# Fitting a nanobody to a CdiI immunity domain protein

The target is a CdiI immunity protein domain-containing protein from Patella caerulea, and its site poses a problem of mixed chemistry. Aromatic and aliphatic side chains lie among acids and bases on a mostly helical surface, so a binder has to cover greasy patches without burying charges that lack a partner. Every structure and binding outcome here was computed rather than measured.

Target sequence: MCDDMTKHFMLNCIKLFKERDSLYENILNEIDINLFNDLRNSDEDILIETLLGSRTDLMRPDQISAAEWTSFMCLVSKGLSEMWTHARDELFN

Starting nanobody: QVQLQESGGGLVQAGGSLRLSCAAAGRTSSTYAVGWFRQAPGKEREFVGTMYWSTGDTYYADSVKGRFIISRDNAKNTVYLQMNSLKPEDTAVYYCAATTSGPFSRLFYDYWGQGTQVTVSS

In silico complex, binder last:
Amino acid sequence: MCDDMTKHFMLNCIKLFKERDSLYENILNEIDINLFNDLRNSDEDILIETLLGSRTDLMRPDQISAAEWTSFMCLVSKGLSEMWTHARDELFN
Amino acid sequence: QVQLQESGGGLVQAGGSLRLSCAAAGRTSSTYAVGWFRQAPGKEREFVGTMYWSTGDTYYADSVKGRFIISRDNAKNTVYLQMNSLKPEDTAVYYCAATTSGPFSRLFYDYWGQGTQVTVSS
């Protein structure tokens, strides 16, 4: 189970809307629409774990090409970094 | 399980103001956010602004920031979009939408109204 701070960062902090929206738009443009819909419809814990790389059920390499997997992980890492930078400015400064 | 109904659209001259309403019914207690989107003919639906349900915090697209204000009447389960200094570019069908879970991102709004037409004449 993800803690409340992790869930707030990943899902609920409205101040991160722009960065989070860009993340999901980039994912939508990168992966198959059916895989995106599976991700969108997943339980919140499963969604968070998939984005953090802790779970591969939805984005298994045998269900997407190696190029798609690599691009997905790159986009998620970049998007999370942008969200974290903004969150640091809002929460710790 | 949230039903949304927009109202208040119409014809207005440039520089004018208009207030849209979004009445929510059903299981509104689980709402995380209510947002406004718009779609002009031949264009993609675009984000206008959103309000986090529990705190009232708002976030706006740059194109409307400072001109549009989202507010809420808790007793009536109604969200408003006050549109000021209207421009012909604001002409579109306006939709309210809600999300009950998942991330606050426009791609995760699951419940949508039917839309209300706003036409801004020069």

Numbering runs sequentially along each chain, not by an antibody scheme.

## 1. S101G+P103I

In the binder's CDR3, S101 had no regular partner, while P103 lay against target L11, Y24 and L47. The mutant was predicted to bind worse than the start. It had no reliable docking, so contacts could not explain the loss.

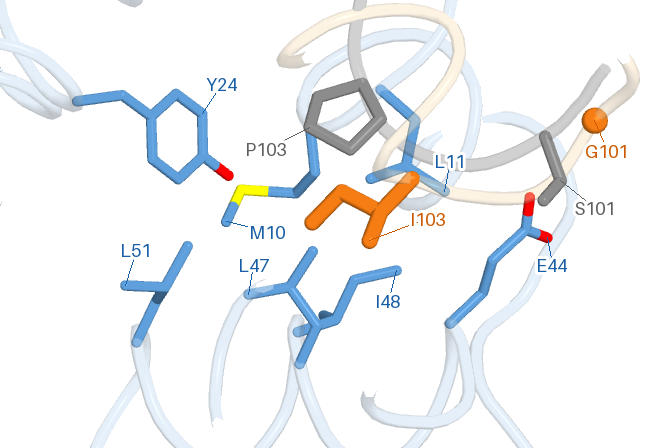
P103I and S101G are overlaid on the earlier pose near target L11, Y24 and L47, with old side chains gray, new ones orange and target residues blue. The close-ups each come from a single predicted structure, whose polar contacts are dashed; the discussion ignores those that don't recur across predictions.

## 2. P103I+S105A+F108L

Alongside the same proline swap, this mutant changed CDR3's S105, which hydrogen-bonded to target D21, and F108, which rested on target Y24 and R40. Predicted binding went down. The model settled on no clear arrangement, and no single swap could be blamed.

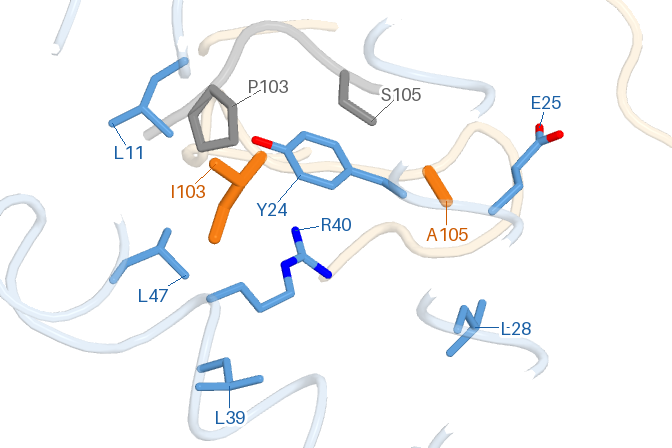
P103I and S105A are shown with target L11, Y24, E25 and R40.

## 3. P103I+S105A

This pair replaced the proline beside target L11 and the serine bonded to target D21, leaving binder F108 alone. Binding was expected to decrease relative to the start. Again no dependable complex emerged, so keeping F108 was no rescue. P103I was the common suspect, but it was never tested alone.

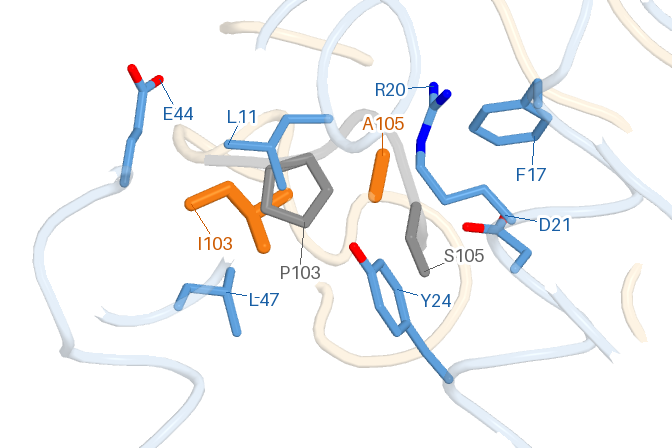
P103I and S105A are shown with target L11, R20, D21 and Y24.

## 4. G102N

CDR3's G102 only grazed target N12 and E44. The binder bearing G102N was predicted to engage the target far more tightly, and it became the best design so far.

The new asparagine hydrogen-bonded to target N12, probably satisfying a polar group that glycine had left unused. Elsewhere, binder F37 reached target F17, binder F47 met target I14, and binder D62 formed a salt bridge with target K15. Some packing was lost, including that of binder P103 on target L11.

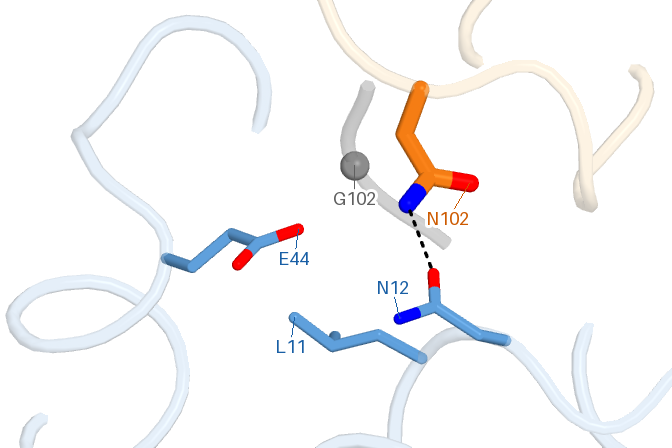
G102N is shown with target L11, N12 and E44.

## 5. F104D+R106D

In CDR3, F104 lay against target N12 and F17, and R106 formed salt bridges with target D21 and E25. The computed verdict was greatly reduced binding. No trustworthy pose remained, but an acid facing the target's acids would plausibly be repelled, and aspartate is a poor cover for a phenyl ring.

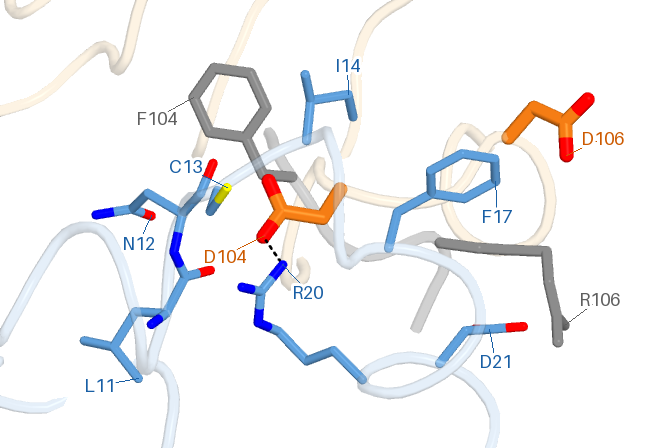
F104D and R106D are shown with target N12, F17, R20 and D21.

## 6. S101Y+F108Y+D110T

These CDR3 residues converged on target R40: S101 bonded to its backbone, D110 paired with its charge, and F108 leaned on it and on target Y24 and L47. The mutant was predicted to bind far worse than the best design so far. It could not be placed reliably, so a lost salt bridge and added bulk were only possible causes.

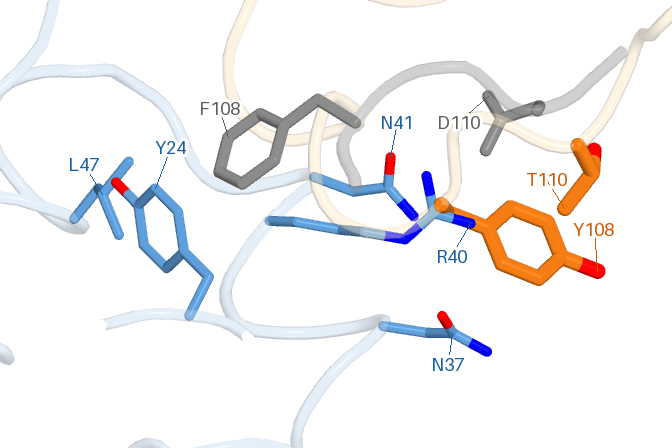
F108Y and D110T are overlaid on the earlier pose near target Y24, R40 and L47.

## 7. P103V+Y109F

By now CDR3's P103 only brushed target F17, and Y109 hardly reached target R40. Predicted binding went up, and both swaps were carried forward.

V103 settled against target L11 and Y24, while F109 had no consistent contact. CDR2 gained packing on target I14 and F17, although the framework contacts gained in mutant 4 disappeared. Valine filling a hydrophobic patch seemed the likelier explanation, but the swaps were not separated. The earlier isoleucine was larger and had different neighbours, either of which might have mattered.

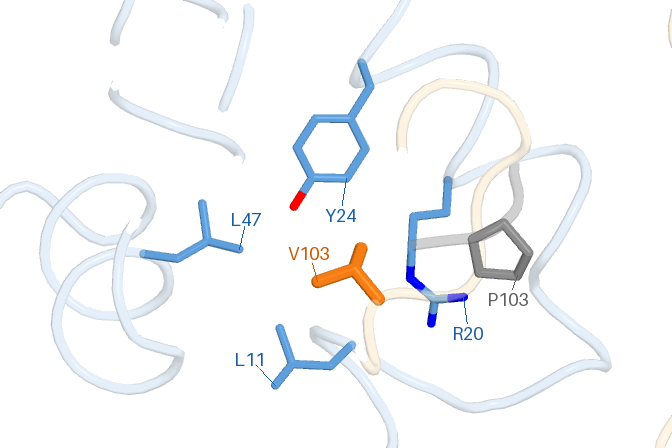
P103V is shown near target L11 and Y24, with the old binder overlaid on the new pose.

## 8. Y52V

Y52, in CDR2, covered target I14 and F17. With valine there, binding was expected to decrease relative to the best design so far. V52 made no lasting contact, and binder D57 also left target I14. The short, branched side chain probably lacked the reach for this patch.

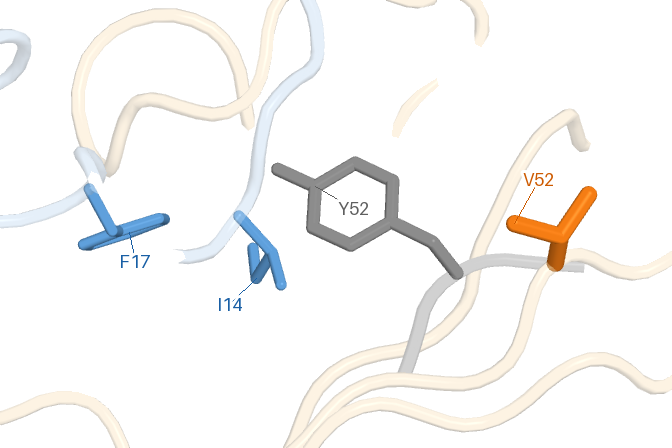
Y52V is shown with target I14 and F17.

## 9. V103D+L107Y+D110Y

Within CDR3, V103 touched target L11 and Y24, L107 sat against target Y24, E25 and F36, and D110 paired with target R40. This binder was predicted to engage far less tightly, and it had no well-defined docking. Charge in a greasy patch, crowding and the loss of an ion pair could each have contributed.

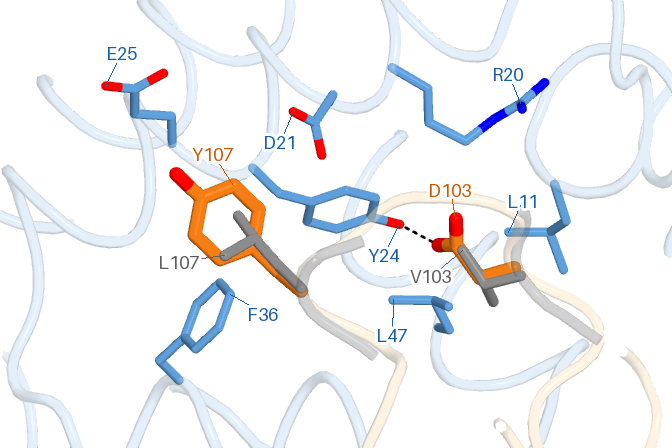
L107Y and V103D are shown with target L11, Y24, E25 and F36.

## 10. F104N

Binder F104 lay across target N12, I14 and F17, while its backbone hydrogen-bonded to target L11 and R20. The modelled verdict on F104N was sharply reduced binding.

Asparagine kept those bonds and added one to the backbone of target N12, but it no longer touched target I14 or F17. The extra hydrogen bond apparently could not pay for uncovering nonpolar surface.

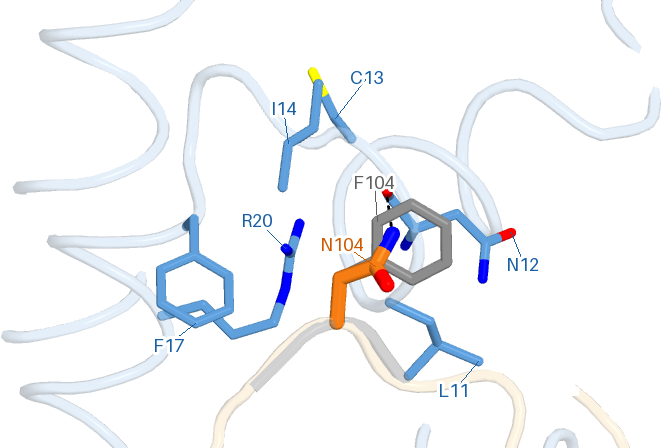
F104N is shown with target L11, N12, I14 and F17.

## 11. N102I+F108H

Binder N102 rested against target N12, and binder F108 against target Y24 and R40. The mutant was predicted to bind far worse.

The nanobody shifted, putting I102 on target L11 and E44, and H108 on target F36 and R40. Binder F104 lost its backbone bond to target L11 and its packing on target N12 and I14, suggesting that the new contacts came at the cost of the loop's seating.

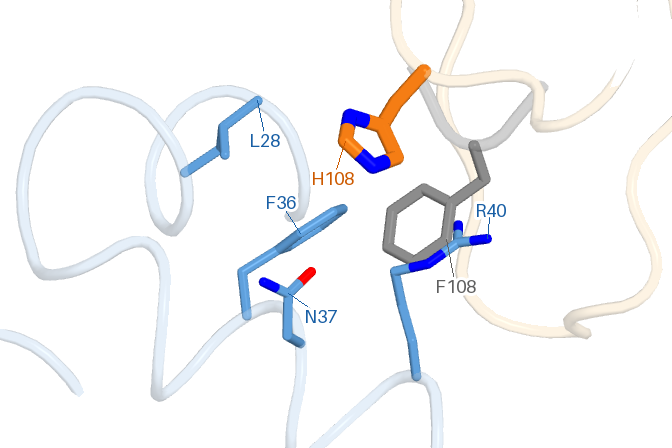
F108H is shown near target F36 and R40, with the old binder overlaid on the new pose.

## 12. Y59L+F104H+F108I

CDR2's Y59 and CDR3's F104 shared target I14 and F17, while binder F108 met target Y24 and R40. Computed binding went down steeply. There was no credible complex to inspect, though shrinking several aromatic residues at once may have removed too much packing.

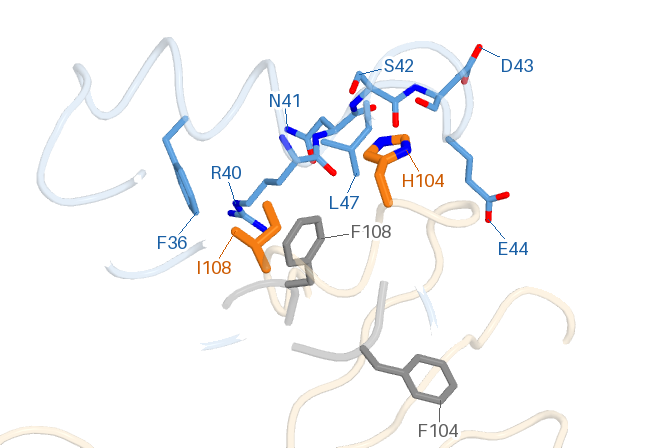
F104H and F108I are overlaid on the earlier pose near target F36, R40 and E44.

## 13. Y59R

This swap changed only CDR2's Y59, which lay on target I14 and F17. Binding was expected to fall below that of the best design so far. Arginine merely skimmed target I14, and binder T50 and Y52 lost target F17. The tyrosine probably helped seat CDR2 in a way that new framework contacts could not replace.

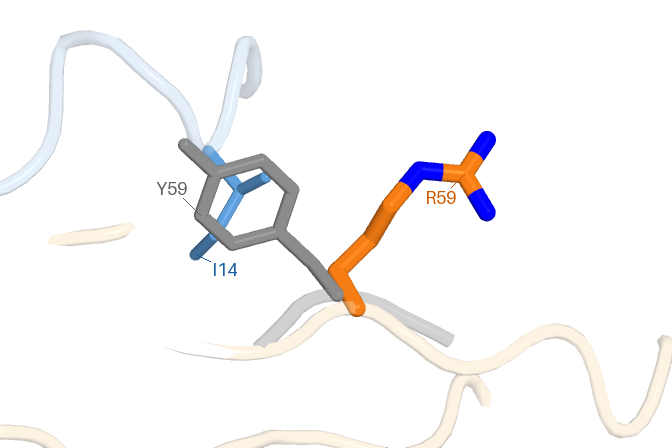
Y59R is shown near target I14, with the old binder overlaid on the new pose.

## 14. F104Y+S105H

Binder F104 covered target N12, I14 and F17, and its neighbour S105 hydrogen-bonded to target D21. The binder bearing both swaps was predicted to hold the target far less tightly. Its placement was uncertain; both side chains grew, so crowding was a reasonable guess.

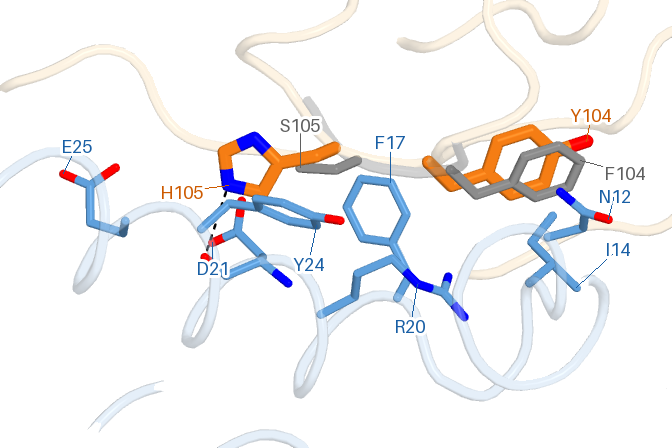
F104Y and S105H are shown with target I14, F17, R20 and D21.

## 15. Y52T+L107I+F108Y

Binder Y52 contacted target I14 and F17. In CDR3, L107 touched target Y24, E25 and F36, and F108 touched target Y24 and R40. The predicted verdict was much weaker binding.

T52 scarcely reached target I14, and I107 lost target E25, although I107 and Y108 both gained hydrogen bonds with target R40. As in mutant 10, added polar bonds seemed unable to offset poorer packing.

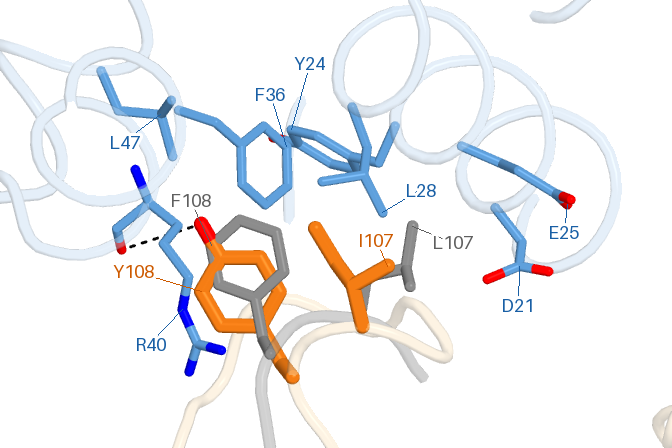
L107I and F108Y are shown with target Y24, E25, F36 and R40.

## 16. Y32S+Y52Q+F104R

CDR1's Y32 had no stable partner, while binder Y52 and F104 both covered target I14 and F17. The mutant was predicted to bind better, and it became the best design so far.

S32 stayed out of contact, and Q52 kept target I14. R104 preserved phenylalanine's backbone bonds and its packing on target N12, I14 and F17, probably because arginine's long hydrocarbon stem can cover surface that asparagine cannot. Binder F37 regained target F17, and binder Y59 bonded to the backbone of target K15. No swap could be credited individually.

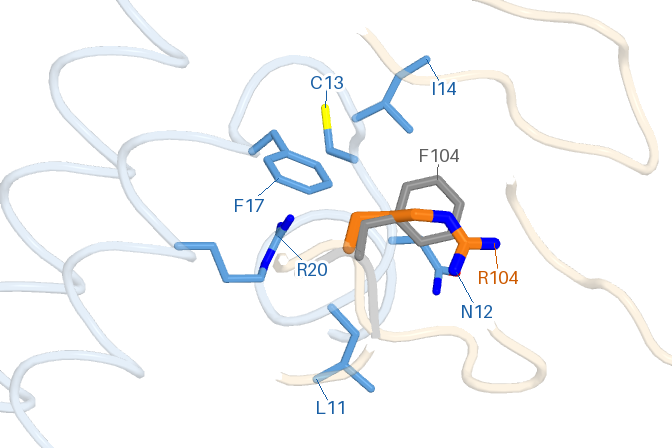
F104R is shown with target L11, N12, I14 and F17.

## 17. N102G+V103P

These swaps restored the starting residues where binder N102 hydrogen-bonded to target N12 and E44, and binder V103 lay on target L11 and Y24. Predicted binding went down.

Glycine made only glancing contact with target N12, and proline met target I14 and R20 instead. Binder R104 gained a salt bridge with target E44, which apparently did not make up for the lost hydrogen bonds and packing.

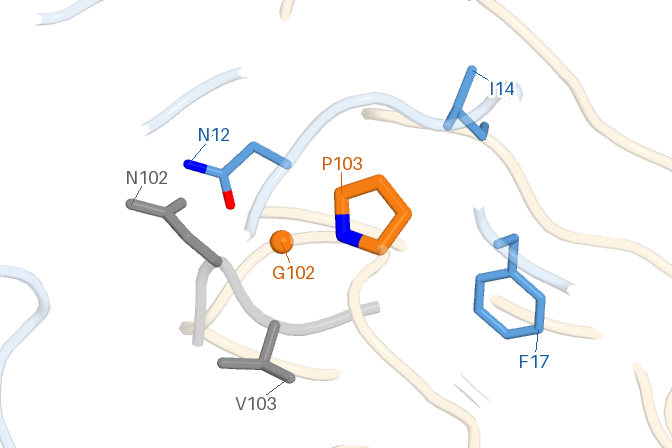
V103P and N102G are shown near target N12, I14 and F17, with the old binder overlaid on the new pose.

## What this target wants from a binder

The overall best was mutant 16, carrying Y32S+Y52Q+G102N+P103V+F104R+Y109F. Its interface was modelled with confidence, and it was predicted to bind far better than the start.

Final sequence: QVQLQESGGGLVQAGGSLRLSCAAAGRTSSTSAVGWFRQAPGKEREFVGTMQWSTGDTYYADSVKGRFIISRDNAKNTVYLQMNSLKPEDTAVYYCAATTSNVRSRLFFDYWGQGTQVTVSS

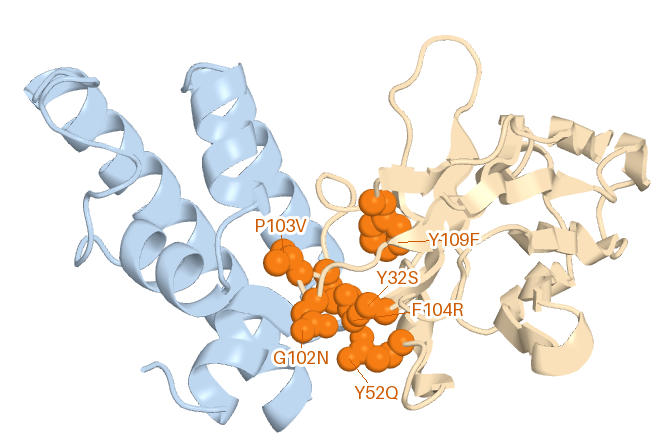
The final complex is shown with the target pale blue, the binder pale orange and side chains that differ from the start as orange spheres.

The predictions favored an interface carried by CDR3. The clearest gain was asparagine at binder position 102, within hydrogen-bonding reach of target N12 and E44. They also favored a compact hydrophobe at 103 against target L11 and Y24, and a side chain at 104 long enough to cover target I14 and F17, either phenylalanine or arginine. Binder F37, F47, T50 and Y59 surrounded that same patch, with tyrosine or glutamine reaching in from 52.

The favored designs all kept binder S105 and R106 facing the target's acidic D21 and E25 region, binder L107 and F108 around target Y24, and binder D110 opposite target R40. Those positions were only changed in combinations, so their individual requirements remained less certain.

The predictions argued against short side chains at binder positions 52 and 104 and arginine at 59. More tentatively, they disfavored acids at 103, 104 or 106, isoleucine at 102 or 103, and trading nonpolar coverage for an extra hydrogen bond.